A nanobody against a Prochlorococcus thioredoxin family protein

We start with a nanobody that sits against the strands of a Prochlorococcus thioredoxin family protein and reaches a neighboring helix. Every structure and binding effect here is computed rather than measured.

The target: MNSEVLILYSRKGCCLCQTLEKKLSRICLDNLNPSIELTIVDIDSKTVSLDIQMKYTNEVPVIVLDSTRLLKKIELPRVSPRLKEDMLLSWIQKNLNILYKKV

The starting nanobody: QVQLQESGGGLVQPGGSLRLSCAASGFTFSDASMRWYRQAPGEEREFVAFINPDGGTTNYADSVKGRFTISRDNGKNTLYLQMNSLKPEDTAVYFCVATWLYEDPSWGQGTQVTVSS

Modelled complex:
Amino acid sequence: MNSEVLILYSRKGCCLCQTLEKKLSRICLDNLNPSIELTIVDIDSKTVSLDIQMKYTNEVPVIVLDSTRLLKKIELPRVSPRLKEDMLLSWIQKNLNILYKKV
Amino acid sequence: QVQLQESGGGLVQPGGSLRLSCAASGFTFSDASMRWYRQAPGEEREFVAFINPDGGTTNYADSVKGRFTISRDNGKNTLYLQMNSLKPEDTAVYFCVATWLYEDPSWGQGTQVTVSS
């Protein structure tokens, strides 16, 4: 059952966001434990509240875990622009492990 | 301040359908991820369905996939669960749940669904 969601808050014209989106599309998220579904949210979309836009306008890209297991929404640390694609999956896994352990 | 109120539960025969509603107030509904949970007598609460804030992403427990449909109307601040092909195993109190960044989850009071011949 894939009930865990990662949200990537992103913005059009953000080079770091576009780079991270490409890296995420190339890695196999099904190899994570638990497996997760990725959802990308454009923070400038009309469906995003002003509060969220103001919070992230200078912070994107931001990854948030929307967890059914924890029943919480929790930010992951900001992604280093130097994080290579082949280390991205393990970096996500480490941060998920930390978040699930704190519950 | 935050209020979630479920409705639409009842007694239905196996194979029947029900539509649950969850009316929300006291918060920005369109920012919240919404879920349905259920709890049968003597059991722990069980995840049923998830919908993200804009409605573009949904997920379901394996036991209800293909039979239940979660939806939301952000203009009416209402979450829905369409339950088709109901089975006795679906008998439970159904709760809607809202989550936001940095907030503890908010739960409704629940609505009873009973599937019995």
């Amino acid at each position: 059952m894939n009930s865990e969601v990662l949200i990537l808050y992103s913005r059009k014209g953000c080079c770091l966001c576009q780079t991270l989106e490409k890296k995420l599309s190339r890695i196999c998220l099904d190899n994570l434990n638990p497996s997760i579904e990725l959802t990308i949210v454009d923070i400038d979309s009309k469906t995003v509240s002003l509060d969220i836009q103001m919070k992230y306008t200078n912070e994107v890209p931001v990854i948030v875990l929307d967890s059914t297991r924890l029943l919480k929404k929790i930010e992951l640390p900001r992604v280093s622009p130097r994080l290579k694609e082949d280390m991205l999956l393990s970096w996500i896994q480490k941060n998920l492990n930390i978040l699930y352990k704190k519950v | 301040q935050v209020q979630l109120q479920e409705s639409g539960g009842g007694l239905v025969q196996p194979g029947g359908s029900l539509r649950l509603s969850c009316a929300a107030s006291g918060f920005t509904f369109s920012d919240a991820s919404m879920r349905w949970y259920r709890q049968a007598p003597g059991e722990e609460r069980e995840f049923v369905a998830f919908i993200n804030p804009d409605g573009g992403t949904t997920n379901y427990a394996d036991s209800v996939k293909g039979r239940f449909t979660i939806s939301r109307d952000n203009g009416k601040n209402t979450l829905y669960l369409q339950m088709n092909s109901l089975k006795p195993e679906d008998t439970a109190v159904y709760f809607c749940v809202a989550t936001w960044l940095y907030e503890d989850p908010s739960w409704g009071q629940g609505t009873q669904v009973t599937v019995s011949s």

Numbering is sequential along each chain, with no antibody scheme. The binder's CDR1 meets target S49, D66, T68 and K73, and CDR2 lies over target V5, T39 and T47. CDR3 spans target K55 to E75 and, with the framework, surrounds target L71. This design is our first baseline, and each variant is built from the best so far and compared with it.

1. The predicted outcome of V97->F + Y102->S is a large loss of binding. In the baseline's CDR3, V97 rests against target L71, while Y102 hydrogen bonds to target K55 and E75. The variant cannot be placed reliably. Phenylalanine may crowd its site and serine may be too short, but we cannot separate the two.

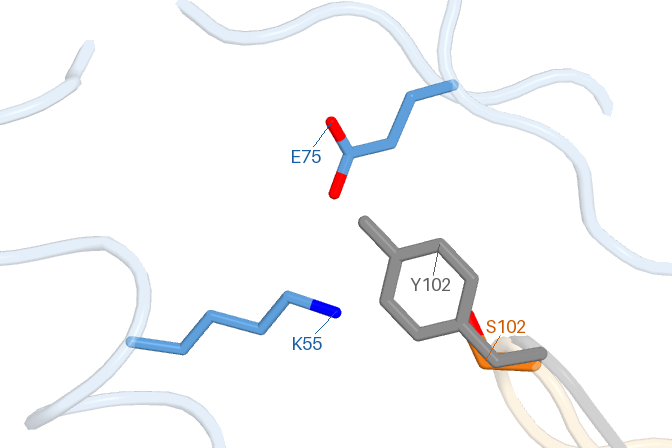
Y102->S beside target K55 and E75, with the old side chain in gray, the new in orange and target residues in blue. Each close-up shows one of several predicted models, with close polar atoms joined by dashes; the text counts only contacts that most of the models share.

2. On this prediction, R35->F would make binding much weaker. R35, in CDR1, forms a salt bridge with target D66 and a hydrogen bond to target T68. Phenylalanine can supply neither, which plausibly explains why no dependable pose emerges.

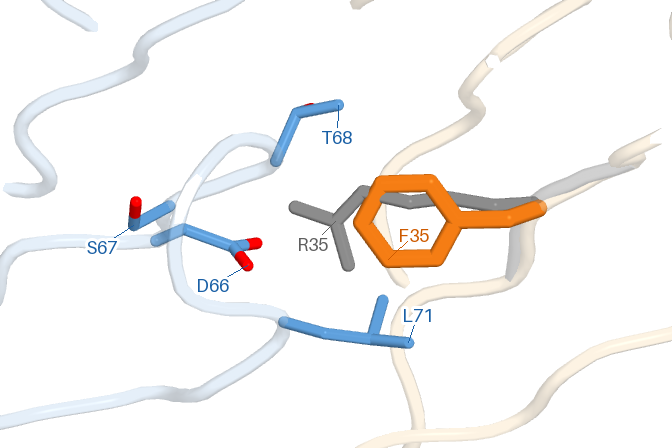
R35->F, laid onto the earlier pose, near target D66, T68 and L71.

3. Once P53->D + D54->N is introduced, the predicted interaction strengthens. In CDR2, proline only grazes target K73, whereas D53 forms a salt bridge with it and hydrogen bonds to target Y9. N54 stays against target T47 and adds a hydrogen bond. Either substitution could contribute, and both enter the baseline.

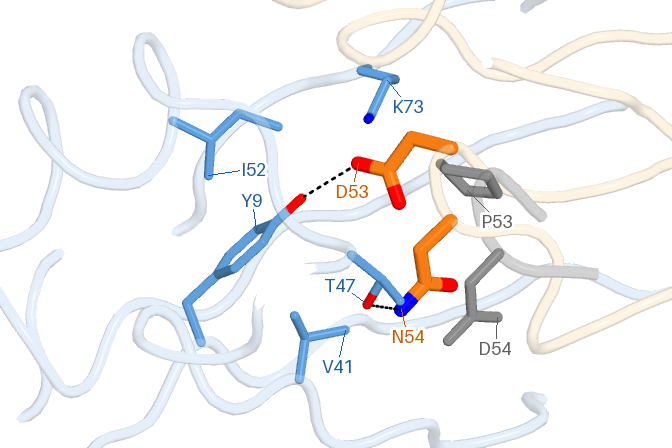
P53->D + D54->N among target Y9, T47 and K73.

4. After D53->T + L101->S, the binder is expected to bind more loosely. Threonine gives up the links to target Y9 and K73. In CDR3, leucine lies against target K55, K73, I74 and E75, while serine hardly reaches K73. Lost charge pairing and lost packing may both matter.

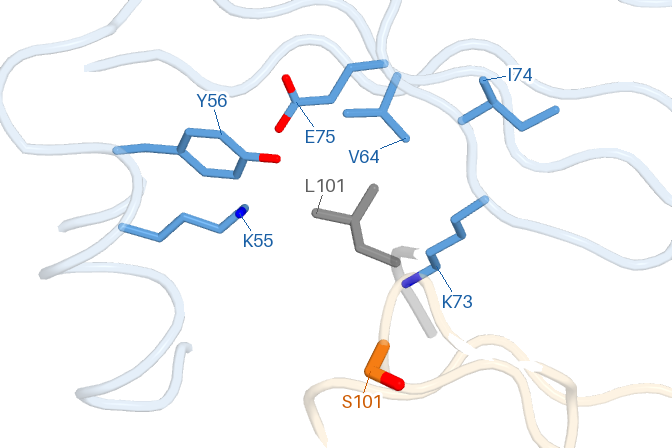
L101->S near target K55, K73, I74 and E75.

5. The computed outcome of R35->D + N52->R is a large loss of binding, with no reliable placement. Aspartate would face target D66 with a like charge. In CDR2, a long arginine replaces an asparagine that just brushes target T39. Repulsion and crowding are both possible.

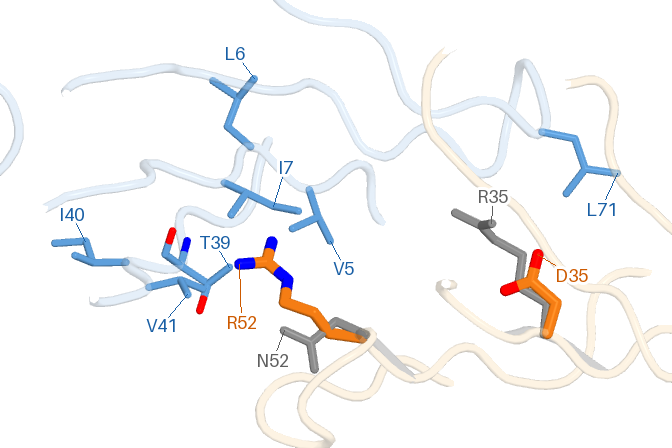
R35->D + N52->R, laid onto the earlier pose, near target I7, T39 and L71.

6. On this prediction, S33->R would make binding far weaker. The small CDR1 serine hydrogen bonds to target D66. Arginine might seem a natural partner for that acid, yet the variant finds no convincing pose, perhaps for lack of room.

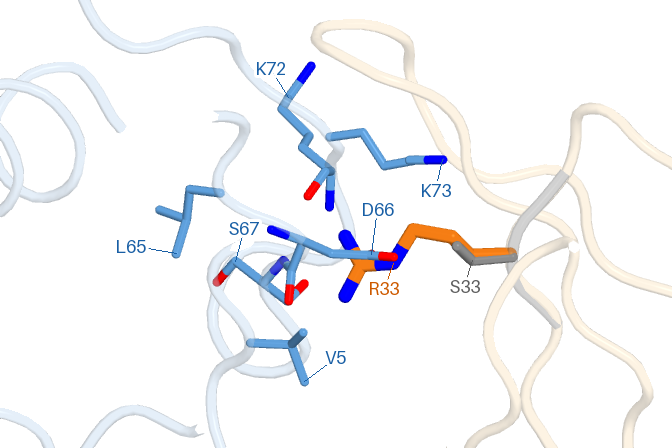
S33->R, laid onto the earlier pose, near target D66, K72 and K73.

7. Once D31->Y is introduced, the modelled interaction weakens. This CDR1 aspartate hydrogen bonds to target S49 but sits near the like charge of target D51. Tyrosine contacts both without that bond, and binder D53 loses its bond to target Y9. Apparently the polar contacts are worth more than relieving the repulsion.

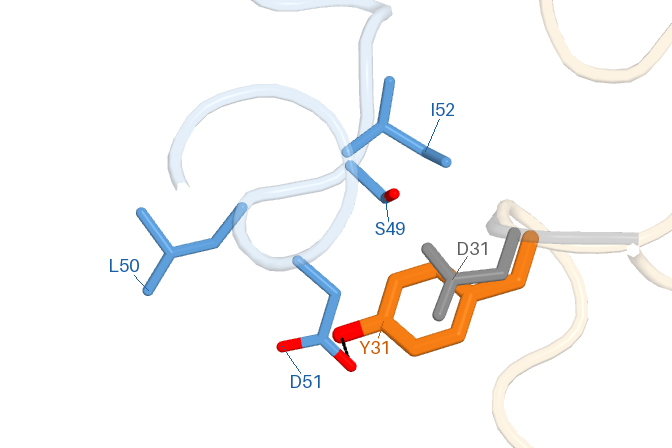
D31->Y beside target S49 and D51.

8. After R35->H, the binder is predicted to bind far more loosely, and its position becomes uncertain. Histidine is polar, but shorter than arginine and mostly uncharged, so it is probably a poor partner for target D66.

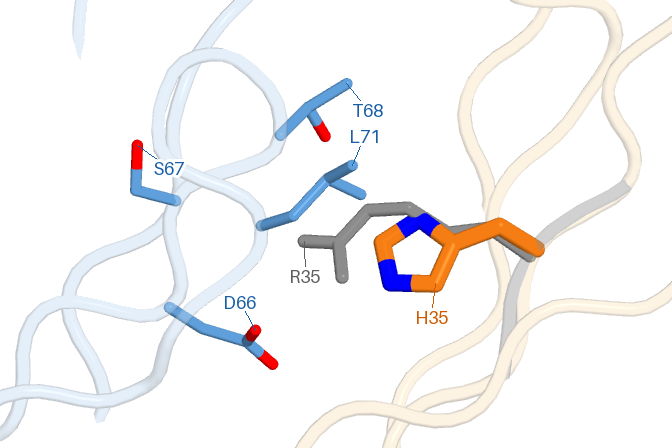
R35->H near target D66, T68 and L71.

9. The predicted outcome of R35->L is a large loss of binding, again without a trustworthy pose. Leucine might imitate arginine's packing against target T68 and L71, but it offers nothing to the charge on target D66.

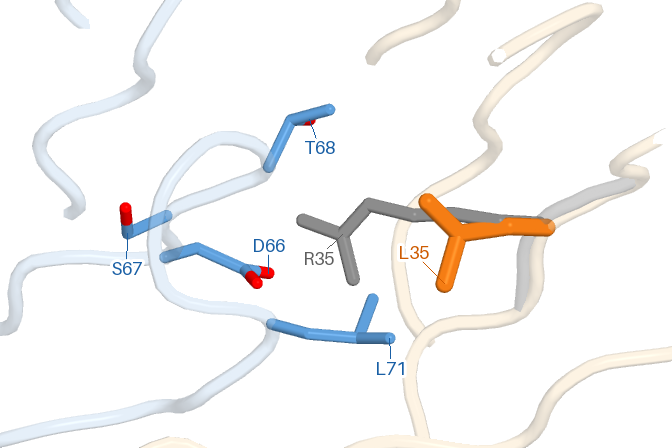
R35->L, laid onto the earlier pose, near target D66, T68 and L71.

10. On this prediction, L101->K + P105->G would make binding much weaker. No clear pose results. Lysine would bring positive charge near target K55 and K73, while glycine removes the proline ring from target L71 and may loosen CDR3. Either could be responsible.

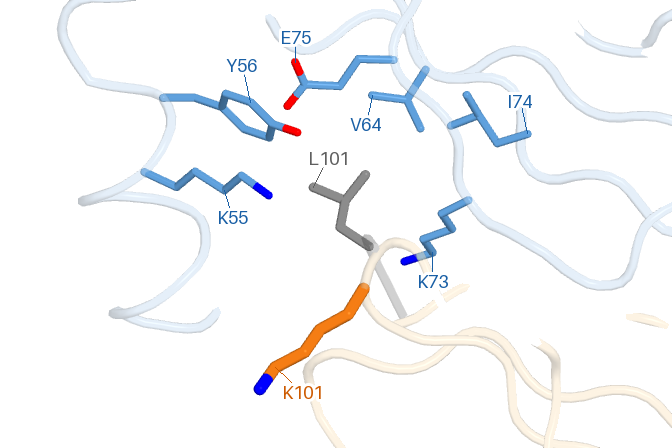
L101->K among target K55, V64 and K73.

11. Once F50->W + D53->F is introduced, the predicted interaction weakens. In CDR2, tryptophan keeps phenylalanine's contacts with target V5 and D66 and adds a hydrogen bond to D66. F53 settles against target V41, T47 and V48, abandoning Y9 and K73. The new contacts seem not to repay those lost.

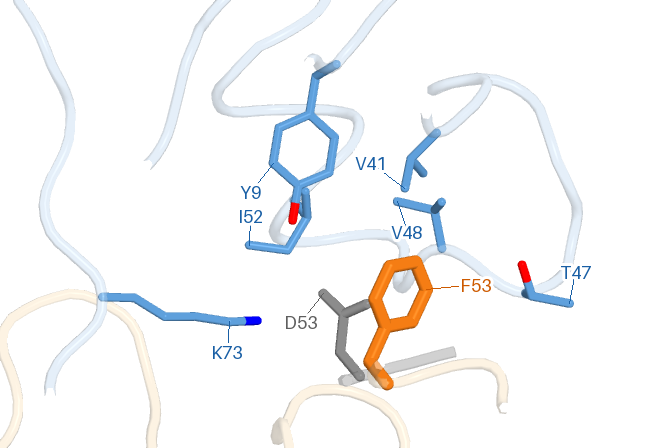
D53->F near target Y9, V41, T47, V48 and K73.

12. After D53->Y + N54->D, the binder is expected to bind far more loosely, with no reliable pose. Tyrosine cannot keep the salt bridge to target K73, and aspartate may undo the hydrogen bond to target T47. The starting design accommodates D54, which casts suspicion on the tyrosine without isolating it.

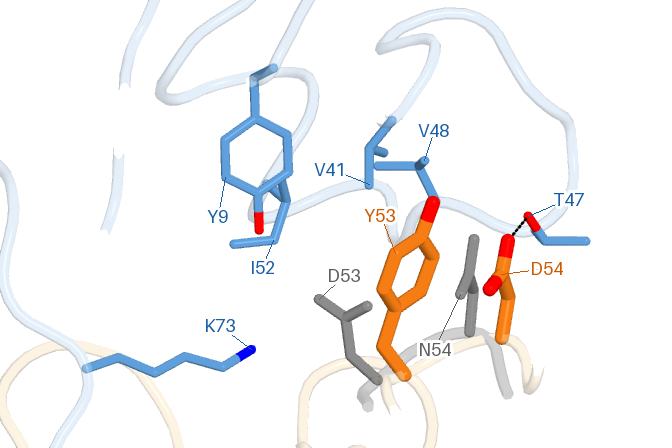
D53->Y + N54->D near target Y9, T47 and K73.

13. The computed outcome of T99->I is a gain in binding. In CDR3, threonine contacts target L71, and isoleucine extends that contact to target K72 and K73, probably along their nonpolar stems. Binder D31 gains a backbone hydrogen bond to target K73, though binder D53 loses target Y9 and nears the like charge of target D66. I99 joins the baseline.

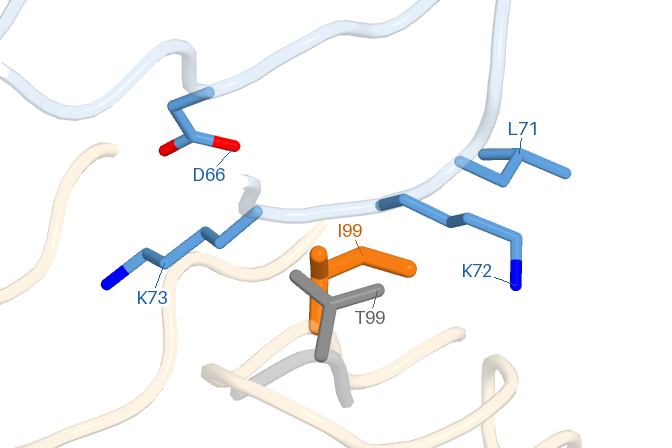
T99->I beside target L71, K72 and K73.

14. On this prediction, D104->S would make binding essentially no different. The CDR3 aspartate forms a salt bridge with target K72, while serine makes no lasting contact. That bridge seems dispensable, perhaps because water competes for it. The baseline keeps D104.

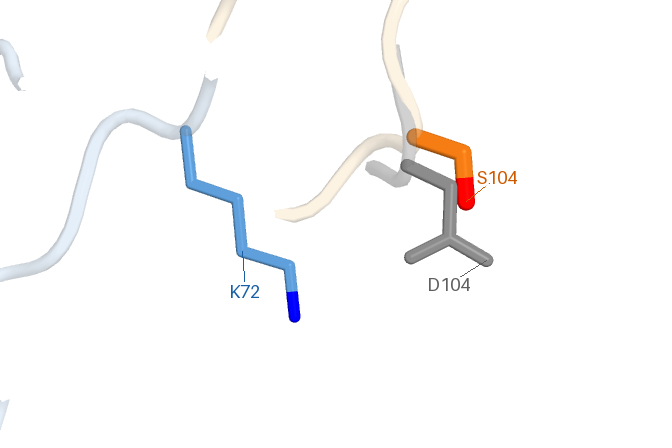
D104->S beside target K72.

15. Once N52->V + T57->L is introduced, the modelled interaction strengthens. Both old CDR2 residues only skim the target. Now V52 meets target I7, L57 lies across target V5, E37 and T39, and binder N59 hydrogen bonds to target E37. Nonpolar side chains appear to suit this strand surface, and the pair enters the baseline together.

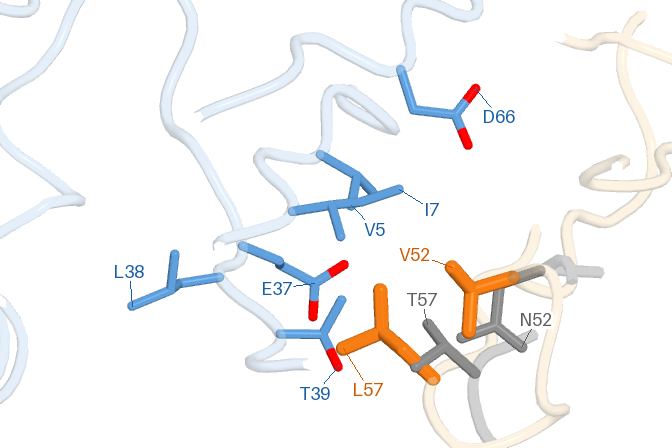
N52->V + T57->L against target V5, I7, E37 and T39.

16. After R35->N, the binder is predicted to bind much more loosely. Asparagine makes only glancing contact with target T68, and the salt bridge to target D66 disappears. Binder Y102 also loses its hydrogen bond to target E75. As with every replacement here, the missing long, positive side chain is the likely cause.

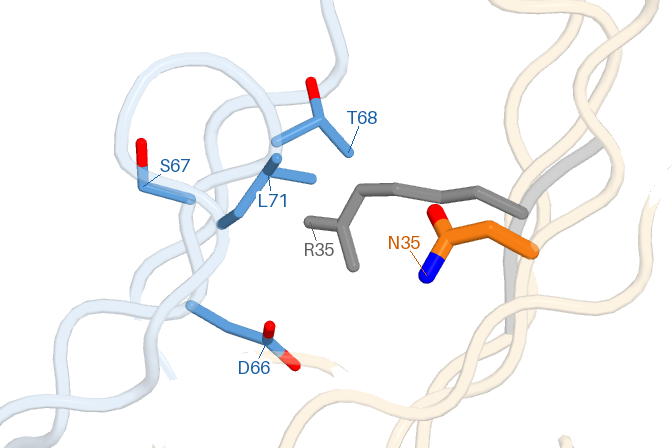
R35->N near target D66 and T68.

17. The predicted outcome of D53->P + L57->F is a large loss of binding. Proline surrenders the salt bridge to target K73. Phenylalanine keeps target V5 and E37 but loses T39, and binder V52 leaves target I7. Both substitutions may disturb how CDR2 sits.

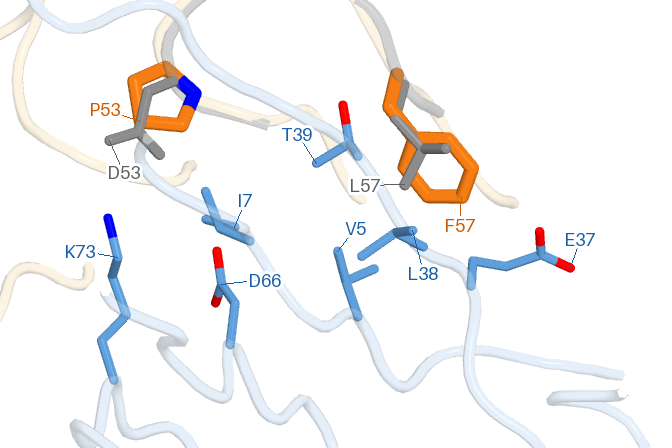
D53->P + L57->F near target V5, E37, T39 and K73.

18. On this prediction, S33->W + P105->V would make binding far weaker, leaving the placement unresolved. Tryptophan replaces serine's bond to target D66 with bulk, and valine replaces the proline against target L71. Crowding at binder position 33 would fit the arginine result, though valine may contribute.

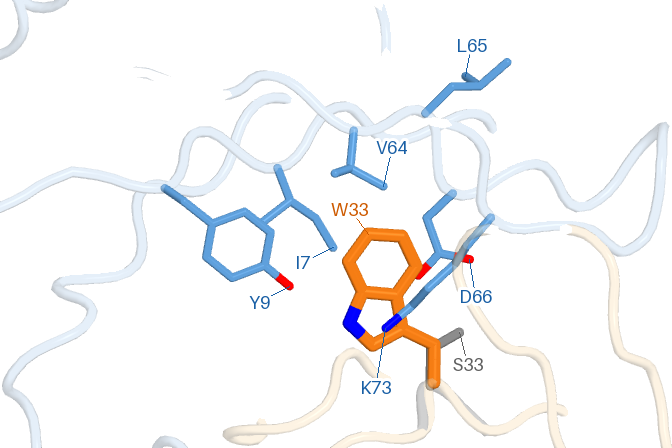
S33->W, laid onto the earlier pose, near target V64, D66 and K73.

19. Once V52->H + L101->Y is introduced, the computed interaction weakens sharply. Histidine still contacts target I7, but tyrosine loses leucine's packing against target K55 and V64 and scarcely meets K73. Binder Y102 loses its bond to target E75. A poor fit at binder position 101 is plausible, though histidine may share the blame.

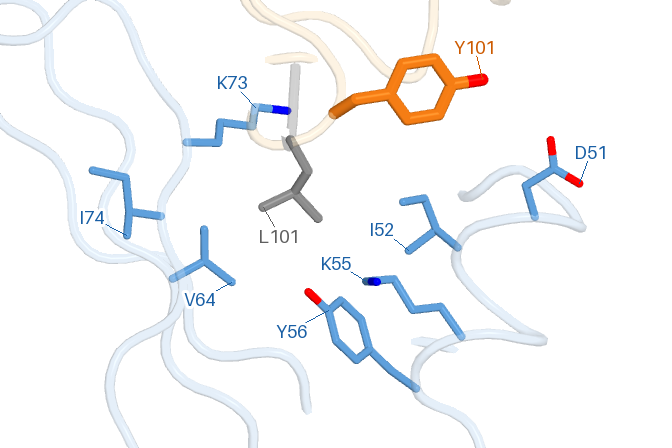
L101->Y among target K55, V64 and K73.

The best design overall is variant 15, carrying N52->V + P53->D + D54->N + T57->L + T99->I. It has a confidently modelled interface and is predicted to bind far better than the start.

Its sequence: QVQLQESGGGLVQPGGSLRLSCAASGFTFSDASMRWYRQAPGEEREFVAFIVDNGGLTNYADSVKGRFTISRDNGKNTLYLQMNSLKPEDTAVYFCVAIWLYEDPSWGQGTQVTVSS

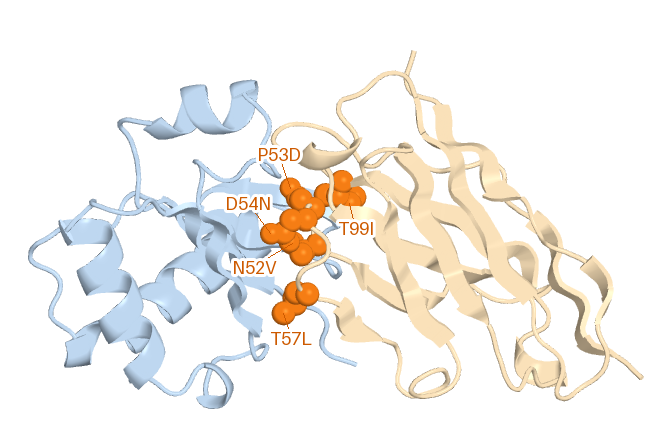
The final complex, with the target in pale blue, the binder in pale orange and side chains that differ from the start as orange spheres.

So what does this target want? The predictions favor a polar core, with binder R35 pairing with target D66 and T68 and a small S33 beside it. They favor binder D31 near target S49 and D53 facing target K73, although D53 is only ever changed alongside another residue. The salt bridge from binder D104 looks optional.

Around that core, they favor medium-sized aliphatic side chains: binder I99 along target L71 to K73, and V52 with L57 over target V5, I7 and T39. Binder L101 against target K55, V64 and K73 also looks worth keeping, on the evidence of paired substitutions. They argue against replacing binder R35, enlarging S33, or putting aromatic rings where aspartates and aliphatic residues already fit.